A tyrosine in a loop near the N terminus, with an arginine beside it, marks one edge of a largely helical site on the phospholipid transport system transporter-binding protein from Chitinivorax. The binder designed against this site is a helical miniprotein of 87 residues. All structures and outcomes described here are computational predictions, untested by experiment.

Target sequence: MRISLSGNLTYREAAKVLEQVTEQLTTPETVLDMQAVGDVDSSVIALLLAWMRRANERSIILRCERAPDNVLSLAALYGTESLLPLTGRHE

Starting binder sequence: MSEEEAKKKLEEAKAIVKKAAKRFKEVKKSGKSSKEEKREAKKELREAWLDFVLAFILYAQRVDPSEEYFEDFERALRGMRKLLRSY

The predicted pose of the binder on its target:
């Protein structure tokens, strides 16, 4: 299953995106495609961690593809690179 | 969920963070605590912080929080960051 994230992932938008994606975590293998993601703040790390936790509870393999550089930078800042299976836009 | 229910869950999550933080501090200062006990206490605090941040995000959906409240949120994120950087 493939879920396309788009728009801004900032704290004002975060609750809607959190609920929408969490409801879709229902298949054994799910990919979050982040190519269309715009602005982000630190809430994106909380969202990703919450989705990883939900996926683990349900034995779902969750991967993130085409994450923008600002998301990769925040993951590094939080020291969460080993917890978040992120792949950048550069393959 | 109503605004009041979301606020209650946020306060409950905050209380759990405070309890887990106190436990983790006690385990860290004890000369008798095992490496595994320290790891488990830290994990519990990390999970409580994540639950608190998520409860805040859900509460913000129902209200237009004041700037002061946003500052509390940013402090929570900084606390979570410290816990995530070490396991």
């Amino acid at each position: 299953m493939r879920i396309s994230l788009s728009g801004n992932l900032t704290y004002r938008e975060a609750a809607k995106v959190l609920e929408q994606v969490t409801e879709q975590l229902t298949t054994p293998e799910t990919v979050l495609d982040m190519q269309a993601v715009g602005d982000v703040d630190s809430s994106v790390i909380a969202l990703l961690l919450a989705w990883m936790r939900r996926a683990n509870e349900r034995s779902i393999i969750l991967r993130c593809e085409r994450a923008p550089d600002n998301v990769l930078s925040l993951a590094a800042l939080y020291g969460t690179e080993s917890l978040l299976p992120l792949t950048g836009r550069h393959e | 969920m109503s605004e009041e229910e979301a606020k209650k869950k946020l306060e409950e999550a905050k209380a759990i963070v405070k309890k887990a933080a106190k436990r983790f501090k006690e385990v860290k200062k004890s000369g008798k605590s095992s490496k595994e006990e320290k790891r488990e206490a830290k994990k519990e605090l990390r999970e409580a912080w994540l639950d608190f941040v998520l409860a805040f995000i859900l509460y913000a959906q129902r209200v237009d929080p004041s700037e002061e409240y946003f500052e509390d949120f940013e402090r929570a994120l900084r606390g979570m960051r410290k816990l995530l950087r070490s396991y």

At the start, the binder's second helix lays L50, L54, I57 and Q61 against a surface rich in alanine (target A14, A15, A46 and A50), while binder E47 and D51 form salt bridges with target R53. On the third helix, binder F70 and F73 meet target Y11, and binder R81 lies against target L77 and Y78. Each variant is made from, and compared with, the best design so far, called the template. Changes always refer to binder positions.

With I57R+L58W present, the binder's hold on the target is predicted to loosen greatly. In the template, both positions lie on the second helix, where I57 packs against target A14 and A15 and L58 grazes A15. The variant has no reliable placement on the target. A long charged side chain and a bulky indole may be hard to accommodate over these alanines, although their effects cannot be separated.

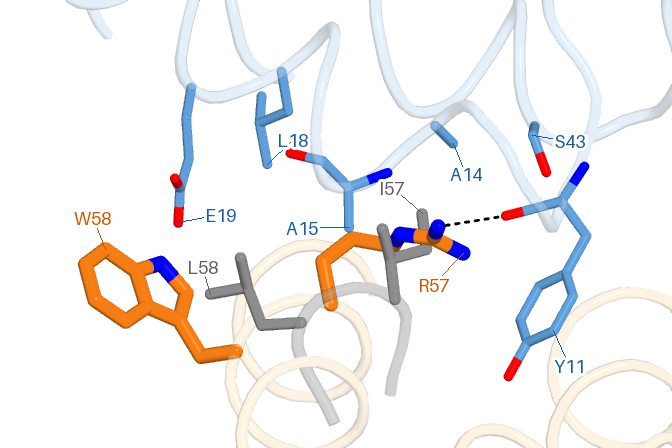
I57R+L58W near target A14, A15 and L18, with old side chains in gray, new ones in orange and target residues in blue. The close-ups each come from a single predicted structure, whose polar contacts are dashed; the text goes by what most predictions agree on, which may be fewer bonds.

L50D+R85Y is computed to be highly unfavorable for binding. Binder L50 normally rests against target A46, L49 and R53, and R85, near the C terminus, against target Y78. The variant's position is uncertain. Burying a carboxylate where leucine covers nonpolar groups is a plausible cost, but the tyrosine may also contribute.

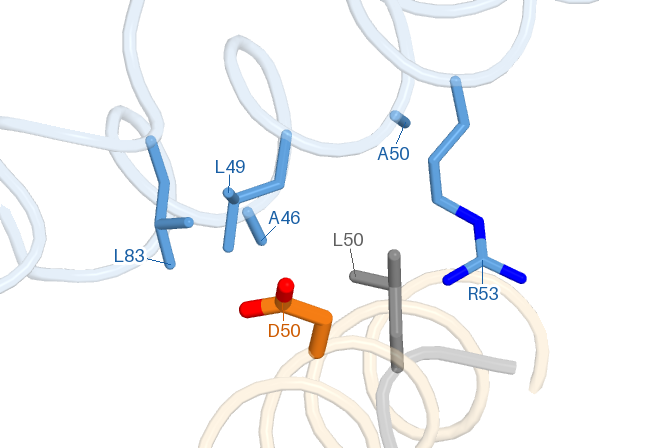
L50D near target A46, L49 and R53.

Assessed alone, L54Y gives a binder predicted to underperform the template by a wide margin. The leucine sits midway along the second helix against target A50, and with tyrosine there no dependable binding arrangement emerges. The larger ring may not fit as this template sits on the target.

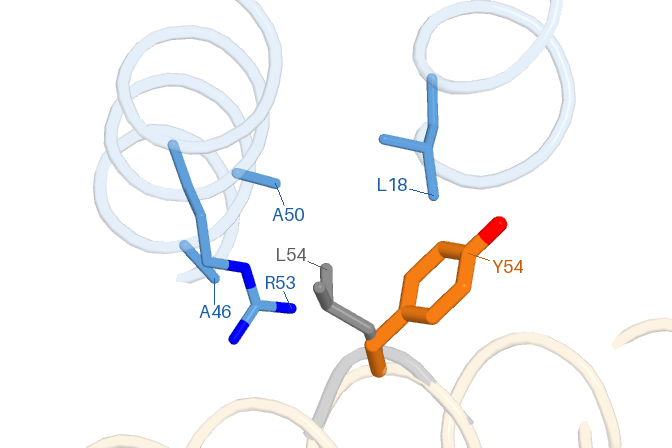
L54Y, overlaid on the template's pose, near target A46, A50 and R53.

The predicted effect of F70L+R85F is weaker binding. The first change removes an aromatic ring from against target Y11, and the second replaces the arginine beside target Y78 with a nonpolar ring. The variant cannot be placed with confidence, so neither new side chain has contacts that would explain the decline.

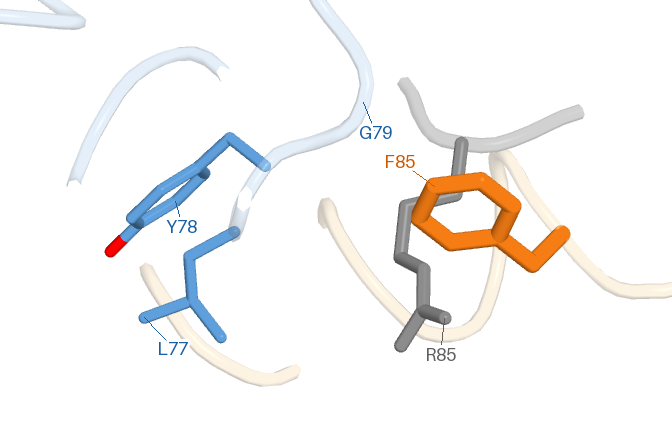
R85F, overlaid on the template's pose, near target L77, Y78 and G79.

Once L50F+R81Y is made, the binder is expected to grip more loosely than the template. Rigid rings replace the leucine against target A46, L49 and R53 and the flexible arginine against target L77 and Y78. Crowding at either site is possible, but the modelled complex is too uncertain to show it.

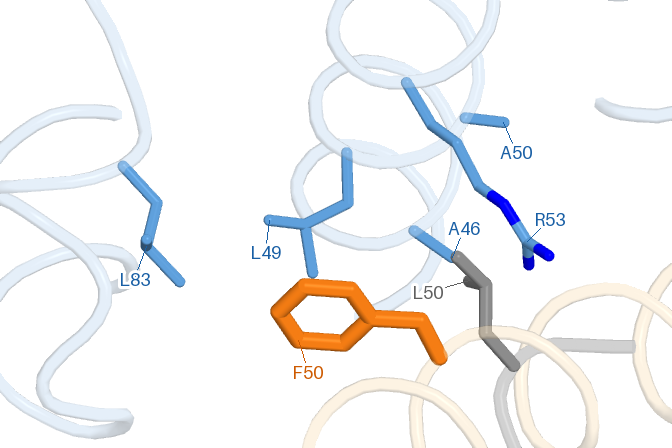
L50F near target A46, L49 and R53.

Provided R46Q+R81K is present, the predicted hold tightens greatly. Binder R46, on the second helix, has no persistent contact, whereas Q46 hydrogen-bonds to the backbone of target L77 and packs against target Y78. K81 only brushes those residues, which R81 had packed against. The binder also shifts: its W49 gains a hydrogen bond to target S42, its L50 leaves target L49 for I45 and Y78, and the salt bridges to target R53 disappear. The gain may reflect this new seating as a whole and cannot be assigned to either change. Both are carried forward in the new template.

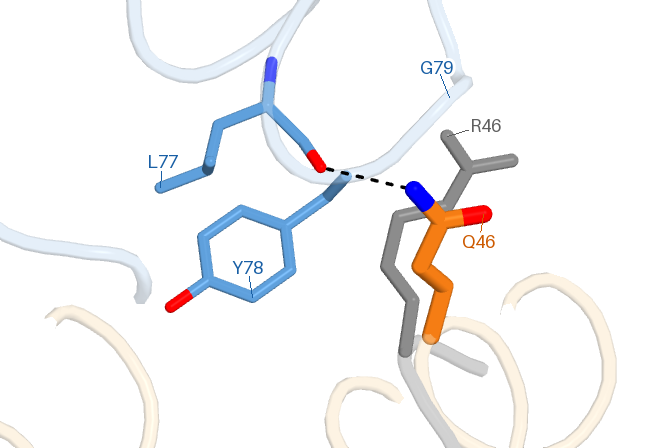
R46Q near target L77 and Y78, with the old binder overlaid on the new pose.

L50V+F70Y is predicted to be strongly unfavorable for binding. The shorter V50 contacts target L49 in place of I45 and Y78, while Y70 keeps target Y11 but loses R12. Binder W49 also loses its hydrogen bond to target S42, and binder V53 comes away from target S43. Either change could be responsible for this disruption.

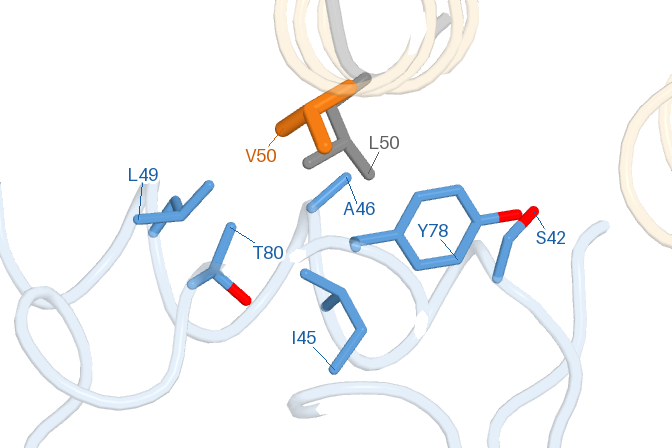
L50V near target I45, L49 and Y78.

When L54Y is assessed in this template, the modelled binder falls far short of it. L54 now only skims target A46 and A50, yet the tyrosine variant again lacks a trustworthy pose. Light contact evidently does not guarantee that a larger residue is tolerated.

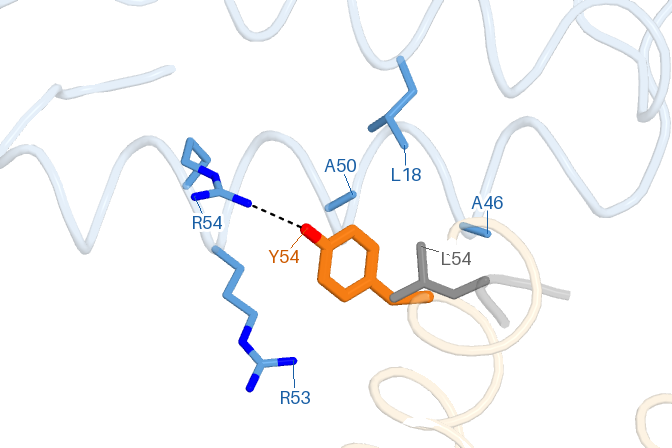
L54Y near target A46, A50 and R53.

The expected effect of L50I is much weaker binding. Like valine, isoleucine contacts target L49 instead of I45 and Y78. The binder shifts, recovering the salt bridge from its D51 to target R53 but pulling its V53 off target S43 and its I57 off target L18 and L47. Leucine and isoleucine are isomers, so shape appears to matter here, and branching next to the backbone may prevent the same fit.

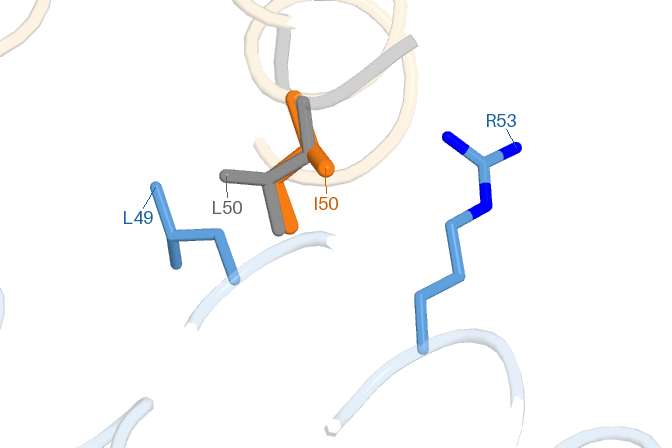
L50I near target L49 and R53, with the old binder overlaid on the new pose.

Once F56L+F70K is made, the computed grip is far looser than the template's. Binder F56 lightly touches target Y11, whereas L56 makes no lasting contact, and K70 retains Y11 but not R12. The binder moves back toward target R53 and loses the hydrogen bonds made by its Q46 and W49. Removing both rings may unsettle the packing around Y11, and lysine also brings a like charge toward R12.

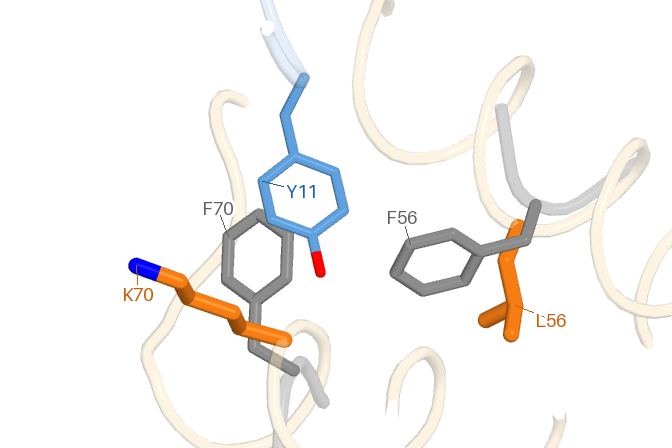
F56L+F70K near target Y11, with the old binder overlaid on the new pose.

With L77E present, the hold is predicted to tighten greatly. Binder L77, on the third helix, simply packs against target Y11 and D41. Glutamate keeps that packing and adds hydrogen bonds to Y11 and to both the side chain and backbone of target S42. Binder W49 gains a hydrogen bond to target Y78, and binder V53 reaches Y11. The carboxylate appears to satisfy polar groups that leucine can only cover, despite the nearby negative charge of D41. This variant becomes the template.

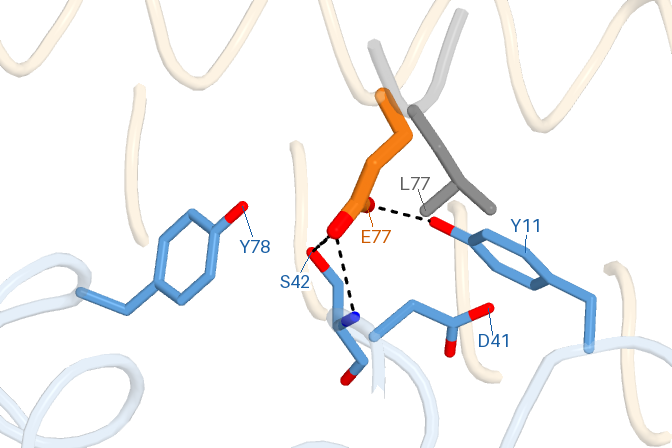
L77E near target Y11, D41 and S42.

L54Y+Q61T is computed to be favorable for binding. Y54 packs against target A50, which L54 only grazes. At the end of the second helix, T61 gives up the glutamine's hydrogen bond to the backbone of target A15, keeps the packing there and adds contact with target E19. L54Y alone fares badly in earlier templates, so its acceptance here may depend on T61, on E77 or on both. The pair is carried forward without either change being shown to help by itself.

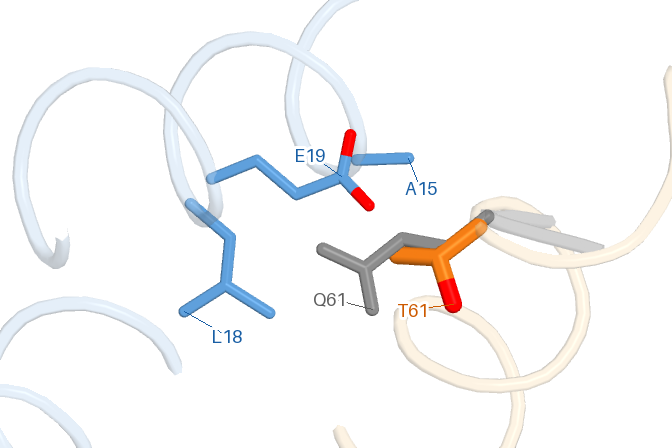
Q61T near target A15, L18 and E19.

Assessed together, F56W+E77T yield a binder predicted to underperform the template. W56 packs against target Y11 as F56 does. T77 still hydrogen-bonds to Y11 but no longer contacts target D41 or S42, and binder W49 loses its packing against S42. Threonine's short reach is a reasonable explanation, though a cost from the tryptophan is not excluded.

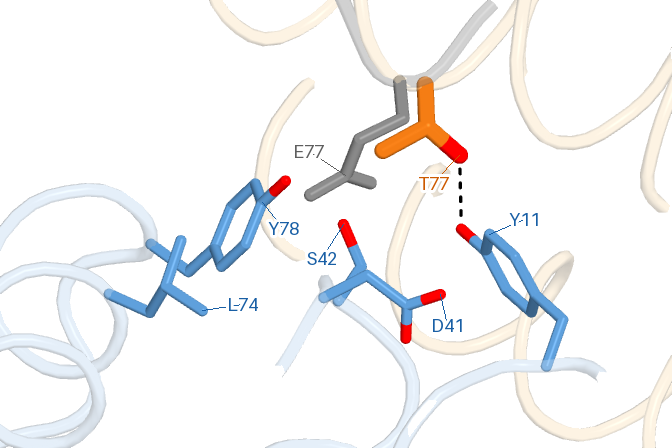
E77T near target Y11, D41 and S42.

K18H is predicted to leave binding neither stronger nor weaker. The position lies on the first helix, and neither lysine nor histidine contacts the target consistently. The template is retained.

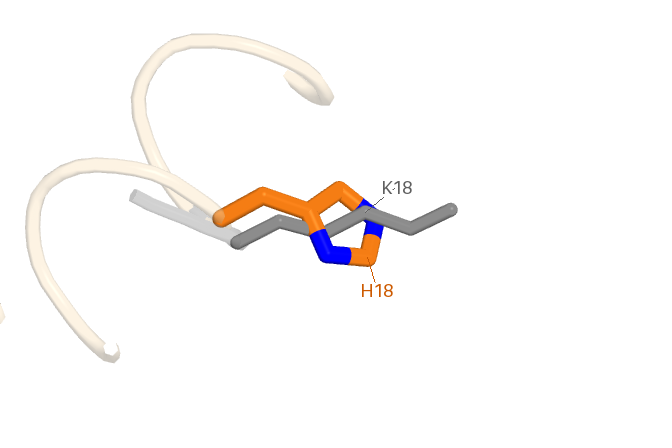
K18H, with no target residue close enough to be drawn.

Once W49F+T61Q is made, the binder is expected to grip less tightly than the template. F49 still packs against target Y78 but, lacking the indole NH, forms no hydrogen bond to Y78 or S42. Q61 regains the backbone hydrogen bond to target A15 and loses E19. Elsewhere, the salt bridge from binder E74 to target R12 breaks. The missing indole is a plausible cause, but the reversion at position 61 may share the cost.

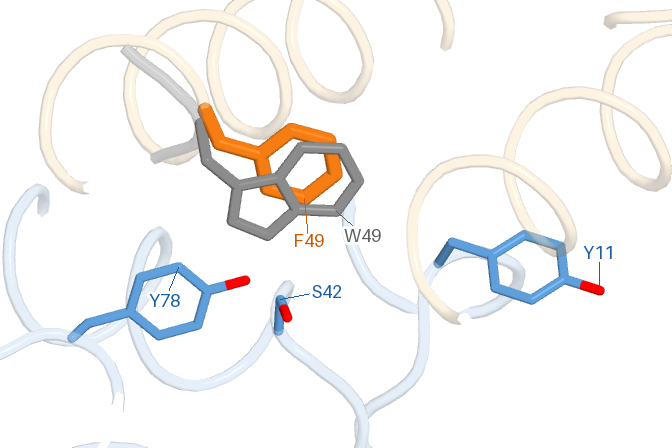
W49F near target Y11, S42 and Y78.

Provided V53A is present, the modelled hold loosens. Binder V53 sits centrally on the second helix among target Y11, S42, S43 and A46, and alanine reaches only Y11. Binder W49 also loses its packing on S42 and its hydrogen bond to target Y78. Valine therefore seems both to fill a small space and to support neighboring contacts.

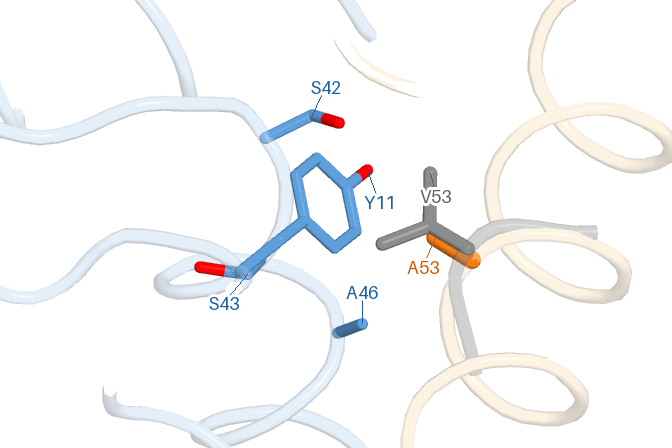
V53A near target Y11, S42, S43 and A46.

F70V is predicted to be unfavorable for binding. Phenylalanine at this third-helix position packs against target Y11 and R12, whereas valine scarcely reaches Y11. Together with the leucine, tyrosine and lysine variants, each of which carries a second change, this suggests that a large, wholly nonpolar ring best spans the pair.

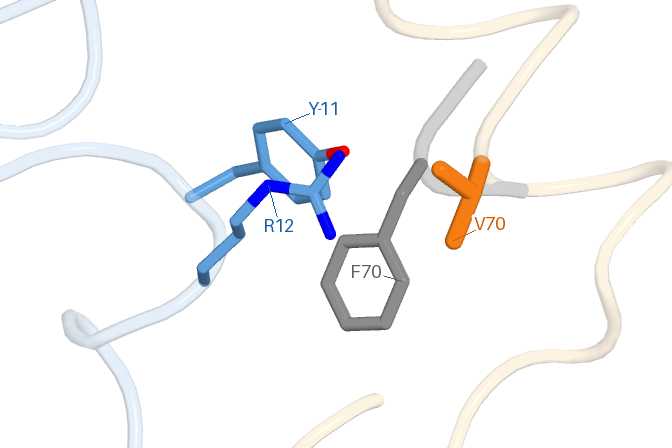
F70V near target Y11 and R12.

On assessment of K22D+E40K, the binder is predicted to perform like the template. These charge reversals lie on the first and second helices, at positions with no sustained target contact before or after. Neither is carried forward.

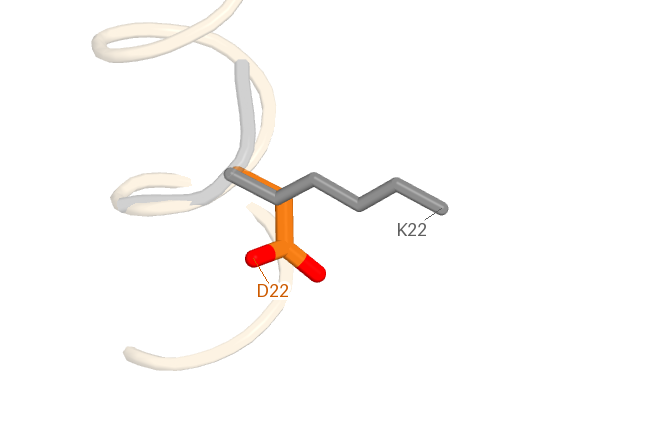
K22D, with no target residue close enough to be drawn.

The computed effect of E77K is weaker binding. Lysine forms a salt bridge with target D41 but loses the glutamate's hydrogen bonds to target Y11 and S42, and binder W49 and V53 lose contacts as well. Matching the charge of D41 appears less valuable than accepting hydrogen bonds from its neighbors, a reading consistent with the leucine and threonine variants.

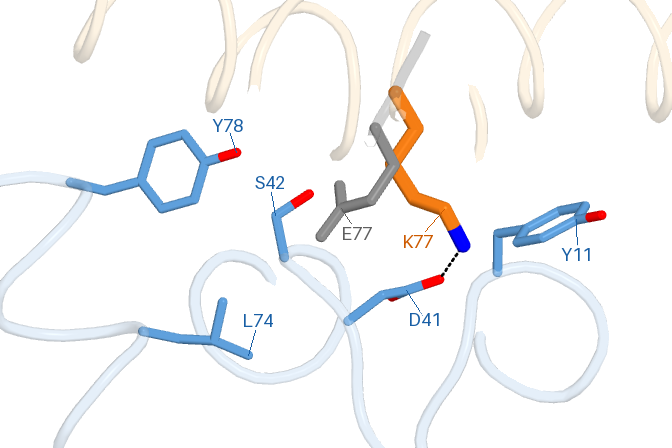
E77K near target Y11, D41 and S42.

The best design overall carries R46Q+L54Y+Q61T+L77E+R81K. It is predicted to bind far better than the starting design, and its interface is modelled with confidence.

Final binder sequence: MSEEEAKKKLEEAKAIVKKAAKRFKEVKKSGKSSKEEKREAKKELQEAWLDFVYAFILYATRVDPSEEYFEDFERAERGMKKLLRSY

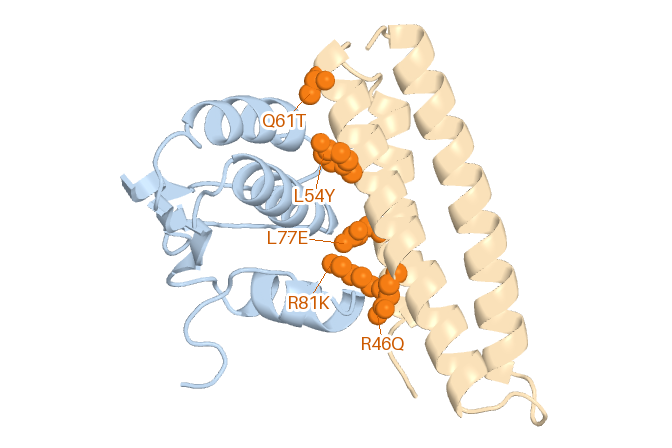
The final complex, with the target in pale blue, the binder in pale orange and side chains that differ from the start as orange spheres.

The predictions favor a binder that combines hydrogen bonds around target Y11, S42 and Y78 with closely fitted nonpolar packing. Single changes give the clearest support to glutamate at binder position 77 for target Y11 and S42, leucine at 50 for I45 and Y78, valine at 53 between Y11 and A46, and phenylalanine at 70 across Y11 and R12. Paired changes support, less directly, glutamine at 46 for the target L77 backbone, tryptophan at 49 for S42 and Y78, and isoleucine at 57 against A14 and L18. Binder Y54, T61 and K81 are favored only in the combinations tested.

The predictions argue against branching next to the backbone at binder position 50, smaller side chains at 53 or 70, and leucine or lysine at 77. Salt bridges alone are a poor guide, since variants that gain them with target R53 or D41 while losing packing or hydrogen bonds are expected to bind more weakly. The changes tried away from the interface offer no predicted benefit.